A tryptophan on one of the helices of holo-[acyl-carrier-protein] synthase from Bacillota marks the site explored here. Phenylalanines and a glutamate keep it company, and several arginines lie nearby. The binder is a nanobody of 117 residues, numbered sequentially along the chain and not by an antibody scheme.

Target: MNGSVGMDLAEISRIRKAMENPRFLLEFFTESERAYITARHTPEQSAAGAWAAKEAFSKAVGTGVRGWSLREVEVLHDPLGQPVLRLHGRAAQQFSDYAFSLSISHTDTMAAAVVLAEKQGGK

Starting nanobody: QVQLVESGGGLVQPGGSLRLSCAASRSIVFFYAVGWYRQAPGKERESVASHRLLAPPTYADSVKGRFTISRDNAKNTVYLQMNSLKPEDTAVYYCTTRSGRSPGPSWGQGTQVTVSS

The two are predicted to dock like this:
């Protein structure tokens, strides 16, 4: 298995404080991500989960944020409400040979995300 | 896209201190990362200090306890306080920043630090 794992923890209170300035969401999240986050009962929890997921992704790929930007790694939700990653732009090009799995969990104070990055073999 | 200008380098004796400054051409409040790298003659550029948004600062092992990264958002300036300087700290020091929208970092032109007795 050609895979690597990244994990990150985000303090929800720090995300809440950052969200007091609307430029925070605009800077790091796509329109689709912002629409989902702002529609939640606890927007800061969802934003903290998405932030942790983007950070976990950067750790899982092992290069950090190089050649791509955090907005290019979208945290979306499928019809069952499960979080999924969607890559755009340079991130999609750079990691076109990869499949990603994402899990997000939280407490009242912390959001955690784990990303498994697996390089795909031949088709 | 963002212009970075370093200053504060110079010649200093071992055990001395310097404070490097990095003035940015625009607001740094929500830069994803700010940092300092250095490059000594004949060596590869190495990370010295980094500060990611919503995370604590990190440092190279060789400078922990001696160097401190900080920033002043009102002045759009990133700092590196360097204490207890050693000859092996001699290098060109580069400021770097990363916005949330840019695929790569922005770099300054560098400032020379020379530690010699």
């Amino acid at each position: 298995m050609n895979g690597s794992v990244g994990m990150d923890l985000a303090e929800i209170s720090r995300i809440r404080k950052a969200m007091e300035n609307p430029r925070f969401l605009l800077e790091f999240f796509t329109e689709s991500e912002r629409a989902y986050i702002t529609a939640r009962h606890t927007p800061e929890q969802s934003a903290a989960g998405a932030w942790a997921a983007k950070e976990a992704f950067s750790k899982a790929v092992g290069t950090g944020v190089r050649g791509w930007s955090l907005r290019e790694v979208e945290v979306l939700h499928d019809p069952l409400g499960q979080p999924v990653l969607r890559l755009h732009g340079r991130a999609a090009q750079q990691f076109s040979d990869y499949a990603f799995s994402l899990s997000i969990s939280h407490t009242d104070t912390m959001a955690a995300a784990v990303v498994l990055a697996e390089k795909q073999g031949g088709k | 896209q963002v212009q970075l200008v370093e200053s504060g380098g110079g010649l200093v004796q071992p055990g001395g201190s310097l404070r490097l400054s990095c003035a940015a051409s625009r607001s740094i409040v929500f830069f994803y990362a700010v940092g300092w790298y250095r490059q000594a003659p004949g060596k590869e550029r190495e990370s010295v200090a980094s500060h990611r948004l919503l995370a604590p600062p990190t440092y190279a092992d060789s400078v922990k306890g001696r160097f401190t990264i900080s920033r002043d958002n009102a002045k759009n300036t990133v700092y590196l306080q360097m204490n207890s300087l050693k000859p092996e700290d001699t290098a060109v020091y580069y400021c770097t920043t990363r916005s949330g929208r840019s695929p790569g970092p922005s770099w300054g032109q560098g400032t020379q630090v020379t530690v010699s007795s």

Nothing here is measured: the structures are computed, and the effect of each mutation is inferred from the predicted interface.

At the start, the binder's CDR1 places Phe30 beside the target's Phe24 and Phe28, and Tyr32 beside its Trp51 and Glu55. From CDR2, Leu53 and Leu54 also meet that tryptophan, while Arg52 forms a salt bridge with the target's Glu55. CDR3 runs along the target's loop from Val65 to Ser69 and reaches its Glu27, Arg71 and Arg90. Every mutation is in the binder, and each variant is built on and compared with the baseline, the best design so far.

The interaction made by the Leu54Phe variant is predicted to gain strength over the baseline. The CDR2 leucine rests against the target's Arg14, Ile15, Phe24 and Trp51. Phenylalanine keeps these partners, reaches Ala18 as well, and gains a backbone hydrogen bond to Arg14. The larger ring probably fills this mostly nonpolar patch more completely, enough to outweigh the contacts lost between binder Leu53 and target Phe24 and between binder Arg101 and target Glu27. Phe54 joins the baseline.

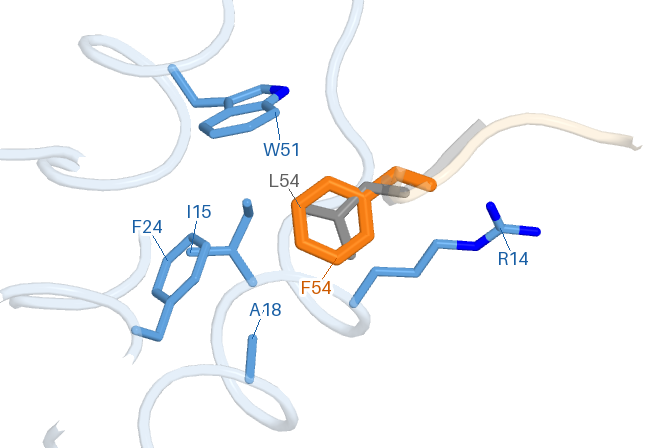
Leu54Phe beside the target's Arg14, Ile15, Ala18, Phe24 and Trp51, with the old side chain in gray, the new one in orange and target residues in blue. Only one of the repeated predictions is pictured each time, with dashes for its possible hydrogen bonds; the text goes by what most predictions agree on, which may be fewer bonds.

According to the prediction, the Phe31Ala variant binds the target better than the baseline. Neither side chain at this CDR1 position makes a lasting contact with the target, so the contacts do not explain the gain. Removing a bulky ring may help the loop settle, but that is conjecture. Ala31 is carried forward.

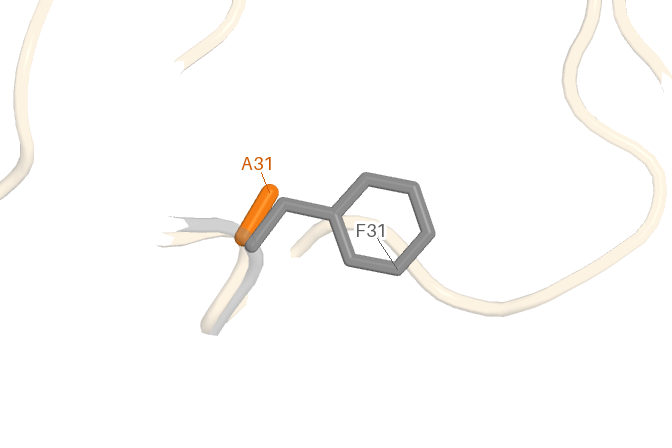
Phe31Ala, with no target residue near enough to be drawn.

Under Phe54Leu, the modelled interface becomes weaker. The restored leucine still meets the target's Arg14, Phe24 and Trp51, but gives up Ile15, Ala18 and the hydrogen bond to Arg14. Next door, binder Leu53 trades the target's Trp51 for Phe24. The reversal shows that the preference for phenylalanine holds with Ala31 in place, and Phe54 stays.

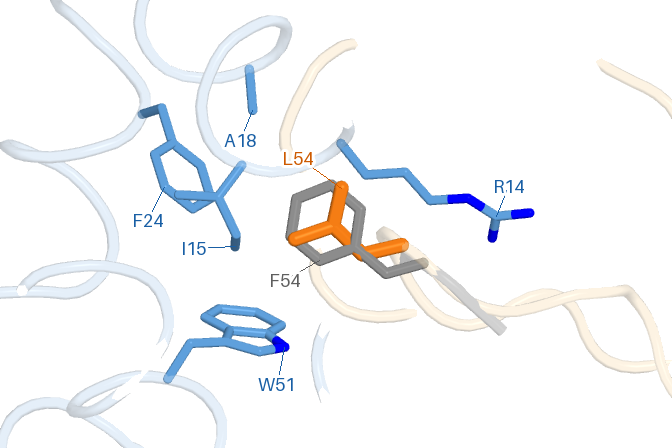
Phe54Leu among the target's Arg14, Ile15, Ala18, Phe24 and Trp51.

Under the Leu53Asp variant, interaction with the target is expected to be strongly disfavoured. In the baseline, this CDR2 leucine lies against the target's Phe28 and Trp51. With aspartate, the nanobody cannot be placed reliably, so there are no new contacts to read. A likely reason is that a carboxylate pressed against aromatic rings must shed its water without finding a charged partner. Leu53 is kept.

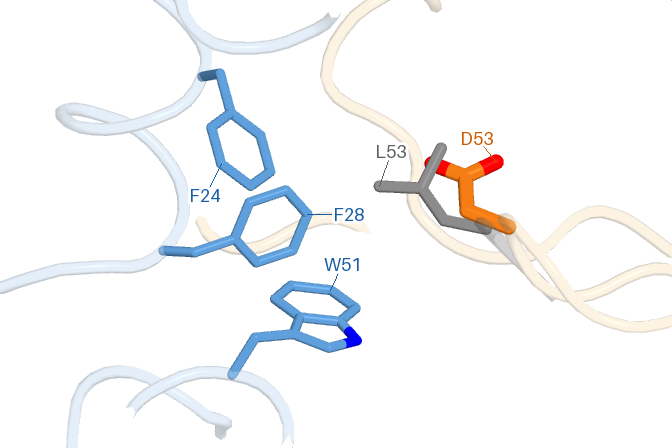
Leu53Asp laid onto the earlier design's pose, near the target's Phe24, Phe28 and Trp51.

For Phe30Leu, predicted binding moves neither up nor down to any clear degree. The CDR1 phenylalanine touches the target's Ala18, Asn21, Arg23 and Phe24. Leucine holds on to Arg23 and Phe24 and picks up Glu27 in place of the others. A sizeable nonpolar side chain seems to serve here even without a ring. With no gain, the baseline retains Phe30.

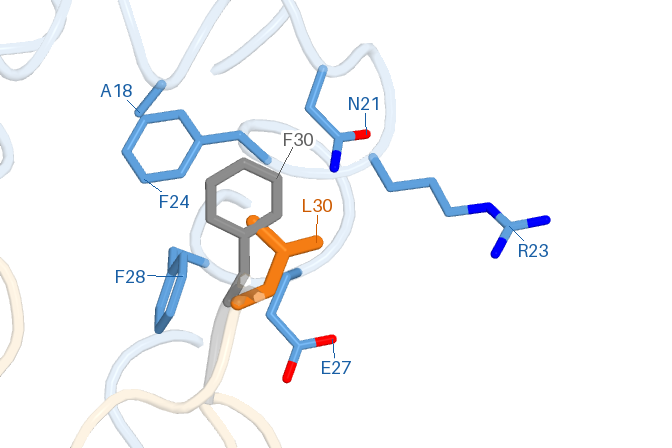
Phe30Leu with the target's Ala18, Asn21, Arg23, Phe24, Glu27 and Phe28.

Here is the deal with the Phe30Asp variant: it is predicted to bind the target worse. Of the phenylalanine's target partners, aspartate keeps only Arg23, and despite their opposite charges no salt bridge appears. Binder Arg26 also comes close to that arginine, an unfavourable pairing, while binder Leu53 regains the target's Phe24. Taken with the leucine result, this suggests that covering Phe24 from position 30 is worth more than offering a charge to Arg23. Phe30 remains.

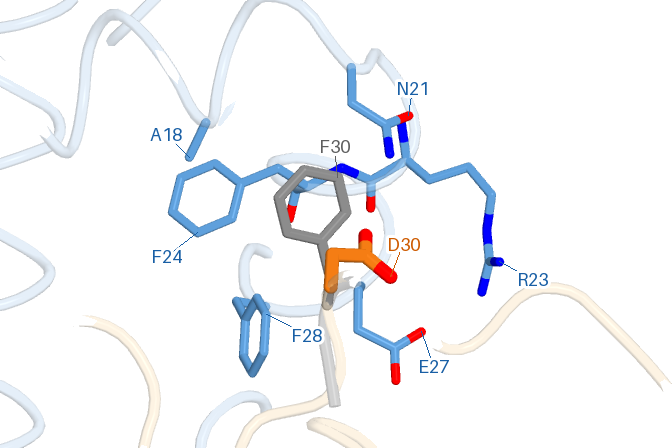
Phe30Asp with the target's Ala18, Asn21, Arg23, Phe24, Glu27 and Phe28.

The computed interaction of the Arg98Tyr variant keeps about the strength of the baseline. This CDR3 arginine leans on the target's Val65 and donates hydrogen bonds to the backbone of Val65 and Trp68. Tyrosine preserves only the packing. Along the loop, binder Gly100 gains a backbone hydrogen bond to the target's Ser69, and binder Pro103 loses one with Gly67. The arginine's bonds therefore look dispensable, or are offset by the rearrangement. Arg98 stays.

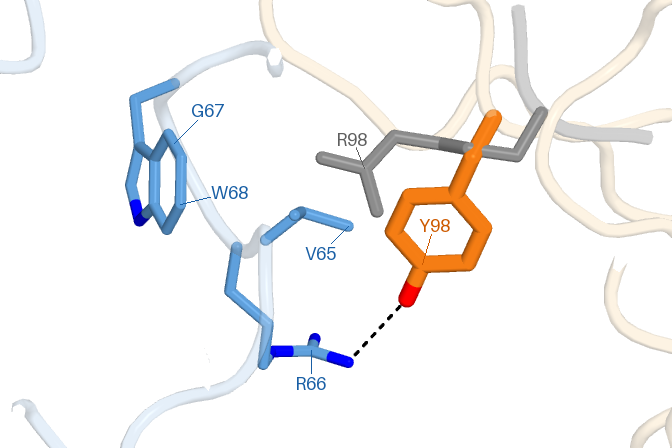
Arg98Tyr beside the target's Val65, Arg66, Gly67 and Trp68.

The prediction has the Gly104Glu variant binding better than the baseline. Glycine at this CDR3 position has no persistent contact with the target, whereas glutamate reaches its Arg90 and forms a salt bridge. Binder Gly100 also gains the hydrogen bond to the target's Ser69, and binder Arg98 loses its bond to Trp68. The new charge pair is the most plausible source of the gain, since it adds a partner without giving up a side chain that had one. Glu104 enters the baseline.

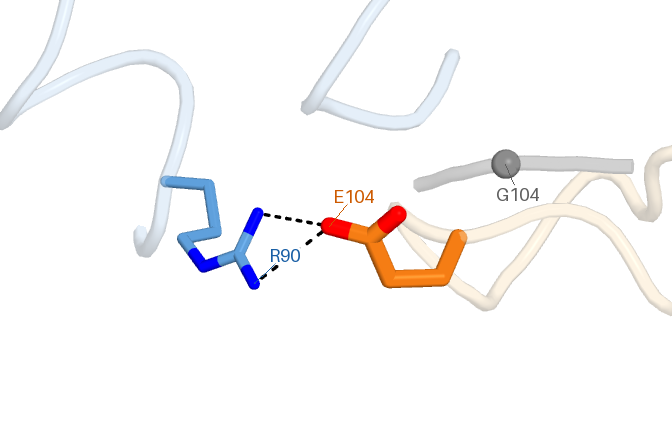
Gly104Glu and the target's Arg90.

Under Ser102Glu, the modelled interface is neither clearly stronger nor weaker. Serine and glutamate alike only graze the target's Trp68 and Ser69. Unlike position 104, this CDR3 position gives the acid no salt bridge, which suggests that negative charge helps only where it can reach a partner. Ser102 is retained.

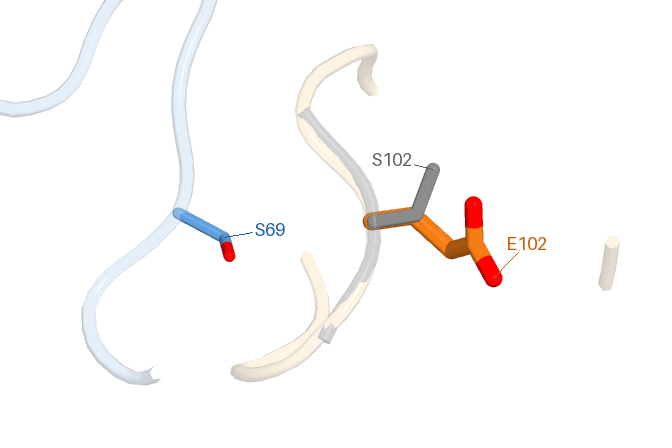
Ser102Glu next to the target's Ser69.

With Leu53Asp, now made on the baseline carrying Glu104, interaction is again predicted to be strongly disfavoured. The leucine's fit against the target's Phe28 and Trp51 gives way to a complex with no dependable arrangement. The salt bridge added in CDR3 evidently cannot make up for a charge on this aromatic surface, and Leu53 stays.

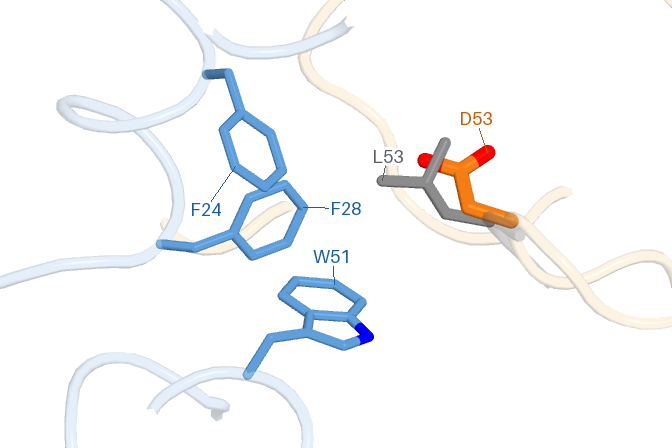
Leu53Asp superimposed on the earlier design's pose, with the target's Phe24, Phe28 and Trp51.

For Arg101Thr, the computed effect on binding has no clear direction. The CDR3 arginine forms a salt bridge with the target's Glu27, but also sits near the positive charge of its Arg71. Threonine removes both attraction and repulsion, while still touching both residues and keeping the backbone hydrogen bond to Ser69. The two charge effects may roughly cancel. The baseline keeps Arg101.

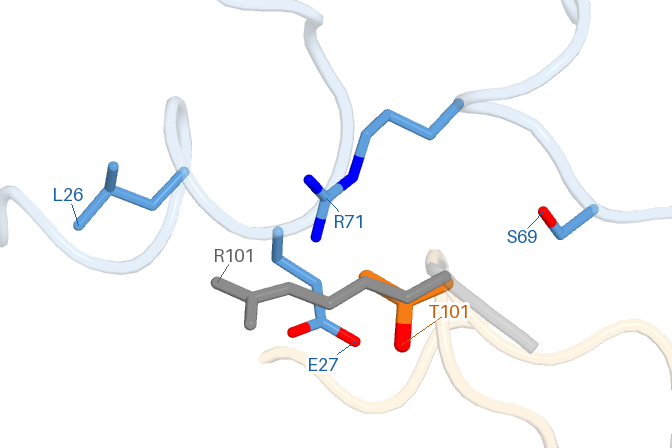
Arg101Thr among the target's Leu26, Glu27, Ser69 and Arg71.

As for the Ala55Gly variant, it is expected to bind the target about the same. This CDR2 position only brushes the target's Arg14, with or without its methyl group. There seems to be little at stake in so marginal a contact, and Ala55 remains.

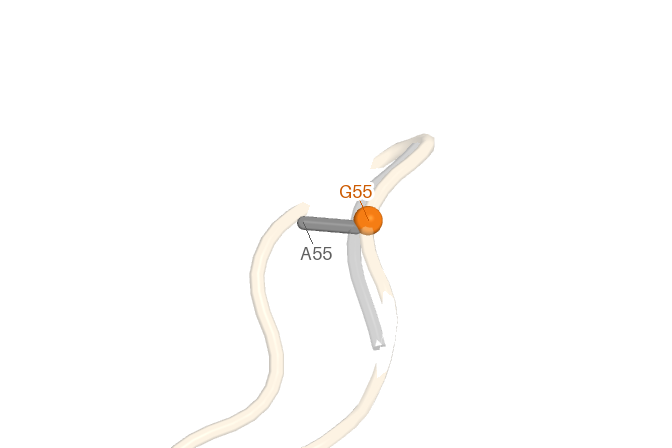
Ala55Gly, with no target residue close enough to appear.

The interaction made by the Tyr32Phe variant loses predicted strength against the baseline. The CDR1 tyrosine nestles among the target's Phe28, Trp51, Glu55, Val65 and Leu70, and hydrogen-bonds to Glu55. Phenylalanine retains all of that packing but lacks the hydroxyl. This is an unusually clean comparison, and it points to the value of giving a polar partner to a carboxylate in otherwise greasy surroundings. Tyr32 is kept.

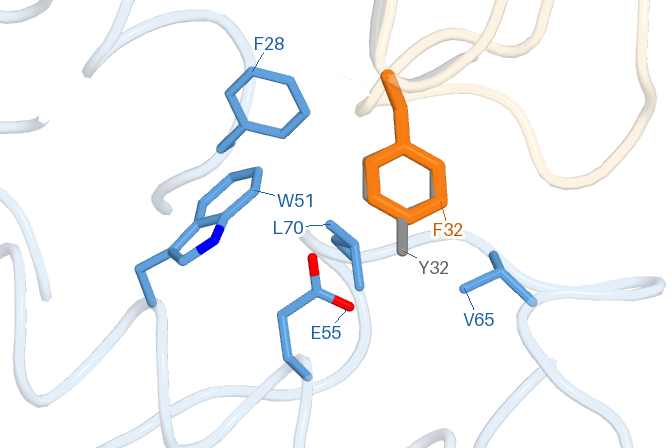
Tyr32Phe among the target's Phe28, Trp51, Glu55, Val65 and Leu70.

According to the prediction, the Tyr32Val variant binds far worse than the baseline. The short, branched side chain reaches only the target's Phe28 and Leu70, losing Trp51, Val65 and all contact with Glu55. Since phenylalanine costs less, the ring appears to contribute in its own right, on top of the hydroxyl. Tyr32 again stays.

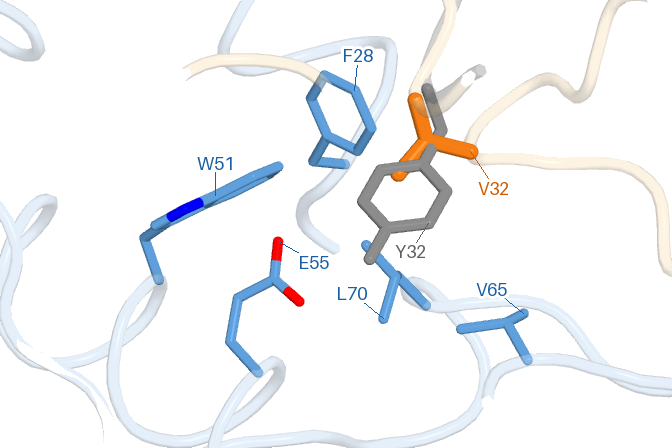
Tyr32Val among the target's Phe28, Trp51, Glu55, Val65 and Leu70.

Under Ser99Ala, the interface is predicted to become weaker. Either residue makes only glancing contact with the target's Glu27. The difference shows up next door in CDR3, where Gly100 loses its backbone hydrogen bonds to the target's Ser69 and Arg71. The serine hydroxyl may help hold the loop in the shape those bonds require. Ser99 is retained.

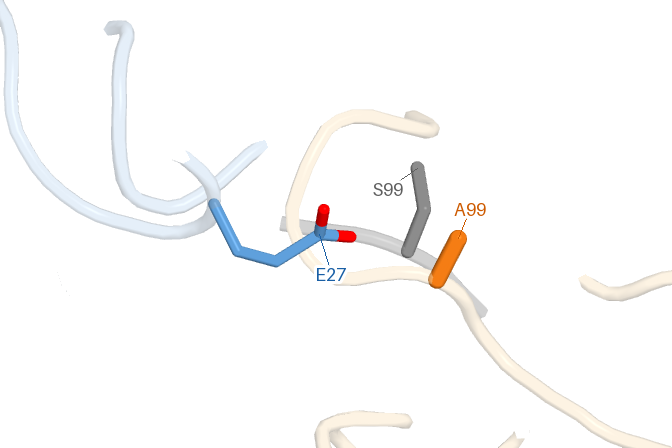
Ser99Ala near the target's Glu27.

Under the Arg101Lys variant, the modelled interaction is essentially unaffected. Lysine reproduces the arginine's contacts with the target: the salt bridge to Glu27, the backbone hydrogen bond to Ser69, and the closeness to the like-charged Arg71. As threonine fares similarly, the backbone may matter more here than the choice of side chain. Arg101 stays.

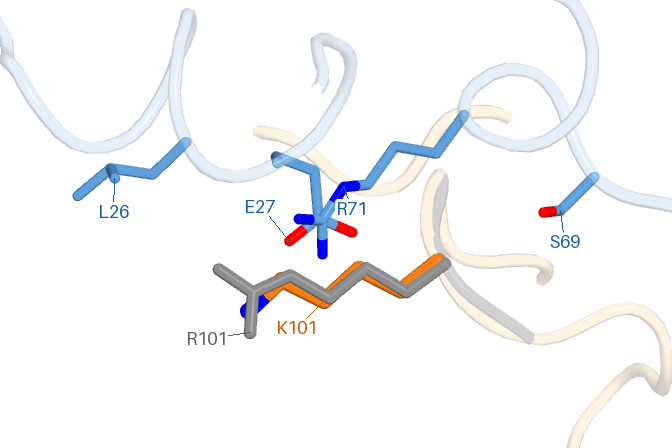
Arg101Lys among the target's Leu26, Glu27, Ser69 and Arg71.

The best design overall carries Phe31Ala, Leu54Phe and Gly104Glu. Its interface is modelled with confidence, and its predicted binding is far better than that of the starting nanobody.

Final nanobody: QVQLVESGGGLVQPGGSLRLSCAASRSIVFAYAVGWYRQAPGKERESVASHRLFAPPTYADSVKGRFTISRDNAKNTVYLQMNSLKPEDTAVYYCTTRSGRSPEPSWGQGTQVTVSS

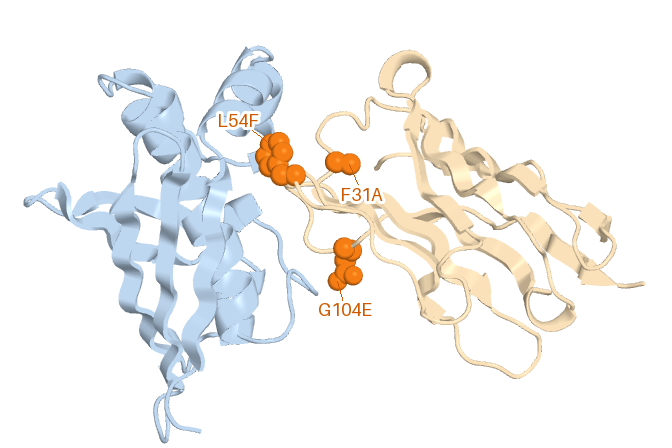
The whole final complex, with the target in pale blue, the binder in pale orange and the side chains that differ from the start as orange spheres.

For this target, the predictions favour a binder that covers the aromatic surface of Phe24, Phe28 and Trp51 with nonpolar side chains. Binder position 32 calls for tyrosine, with its ring against that surface and its hydroxyl on the target's Glu55. Position 53 is well served by leucine, position 54 prefers phenylalanine to leucine, and position 30 accepts either. Alanine is favoured over phenylalanine at position 31, for reasons the contacts leave open.

In CDR3, the predictions favour a glutamate at 104 to meet the target's Arg90, and a serine at 99, apparently to support the backbone bonds of Gly100. Binder positions 55, 98, 101 and 102 tolerate the substitutions tried but gain nothing from them. The changes to avoid are aspartate at 53 or 30, a return to leucine at 54, loss of the serine hydroxyl at 99, and any trimming of Tyr32.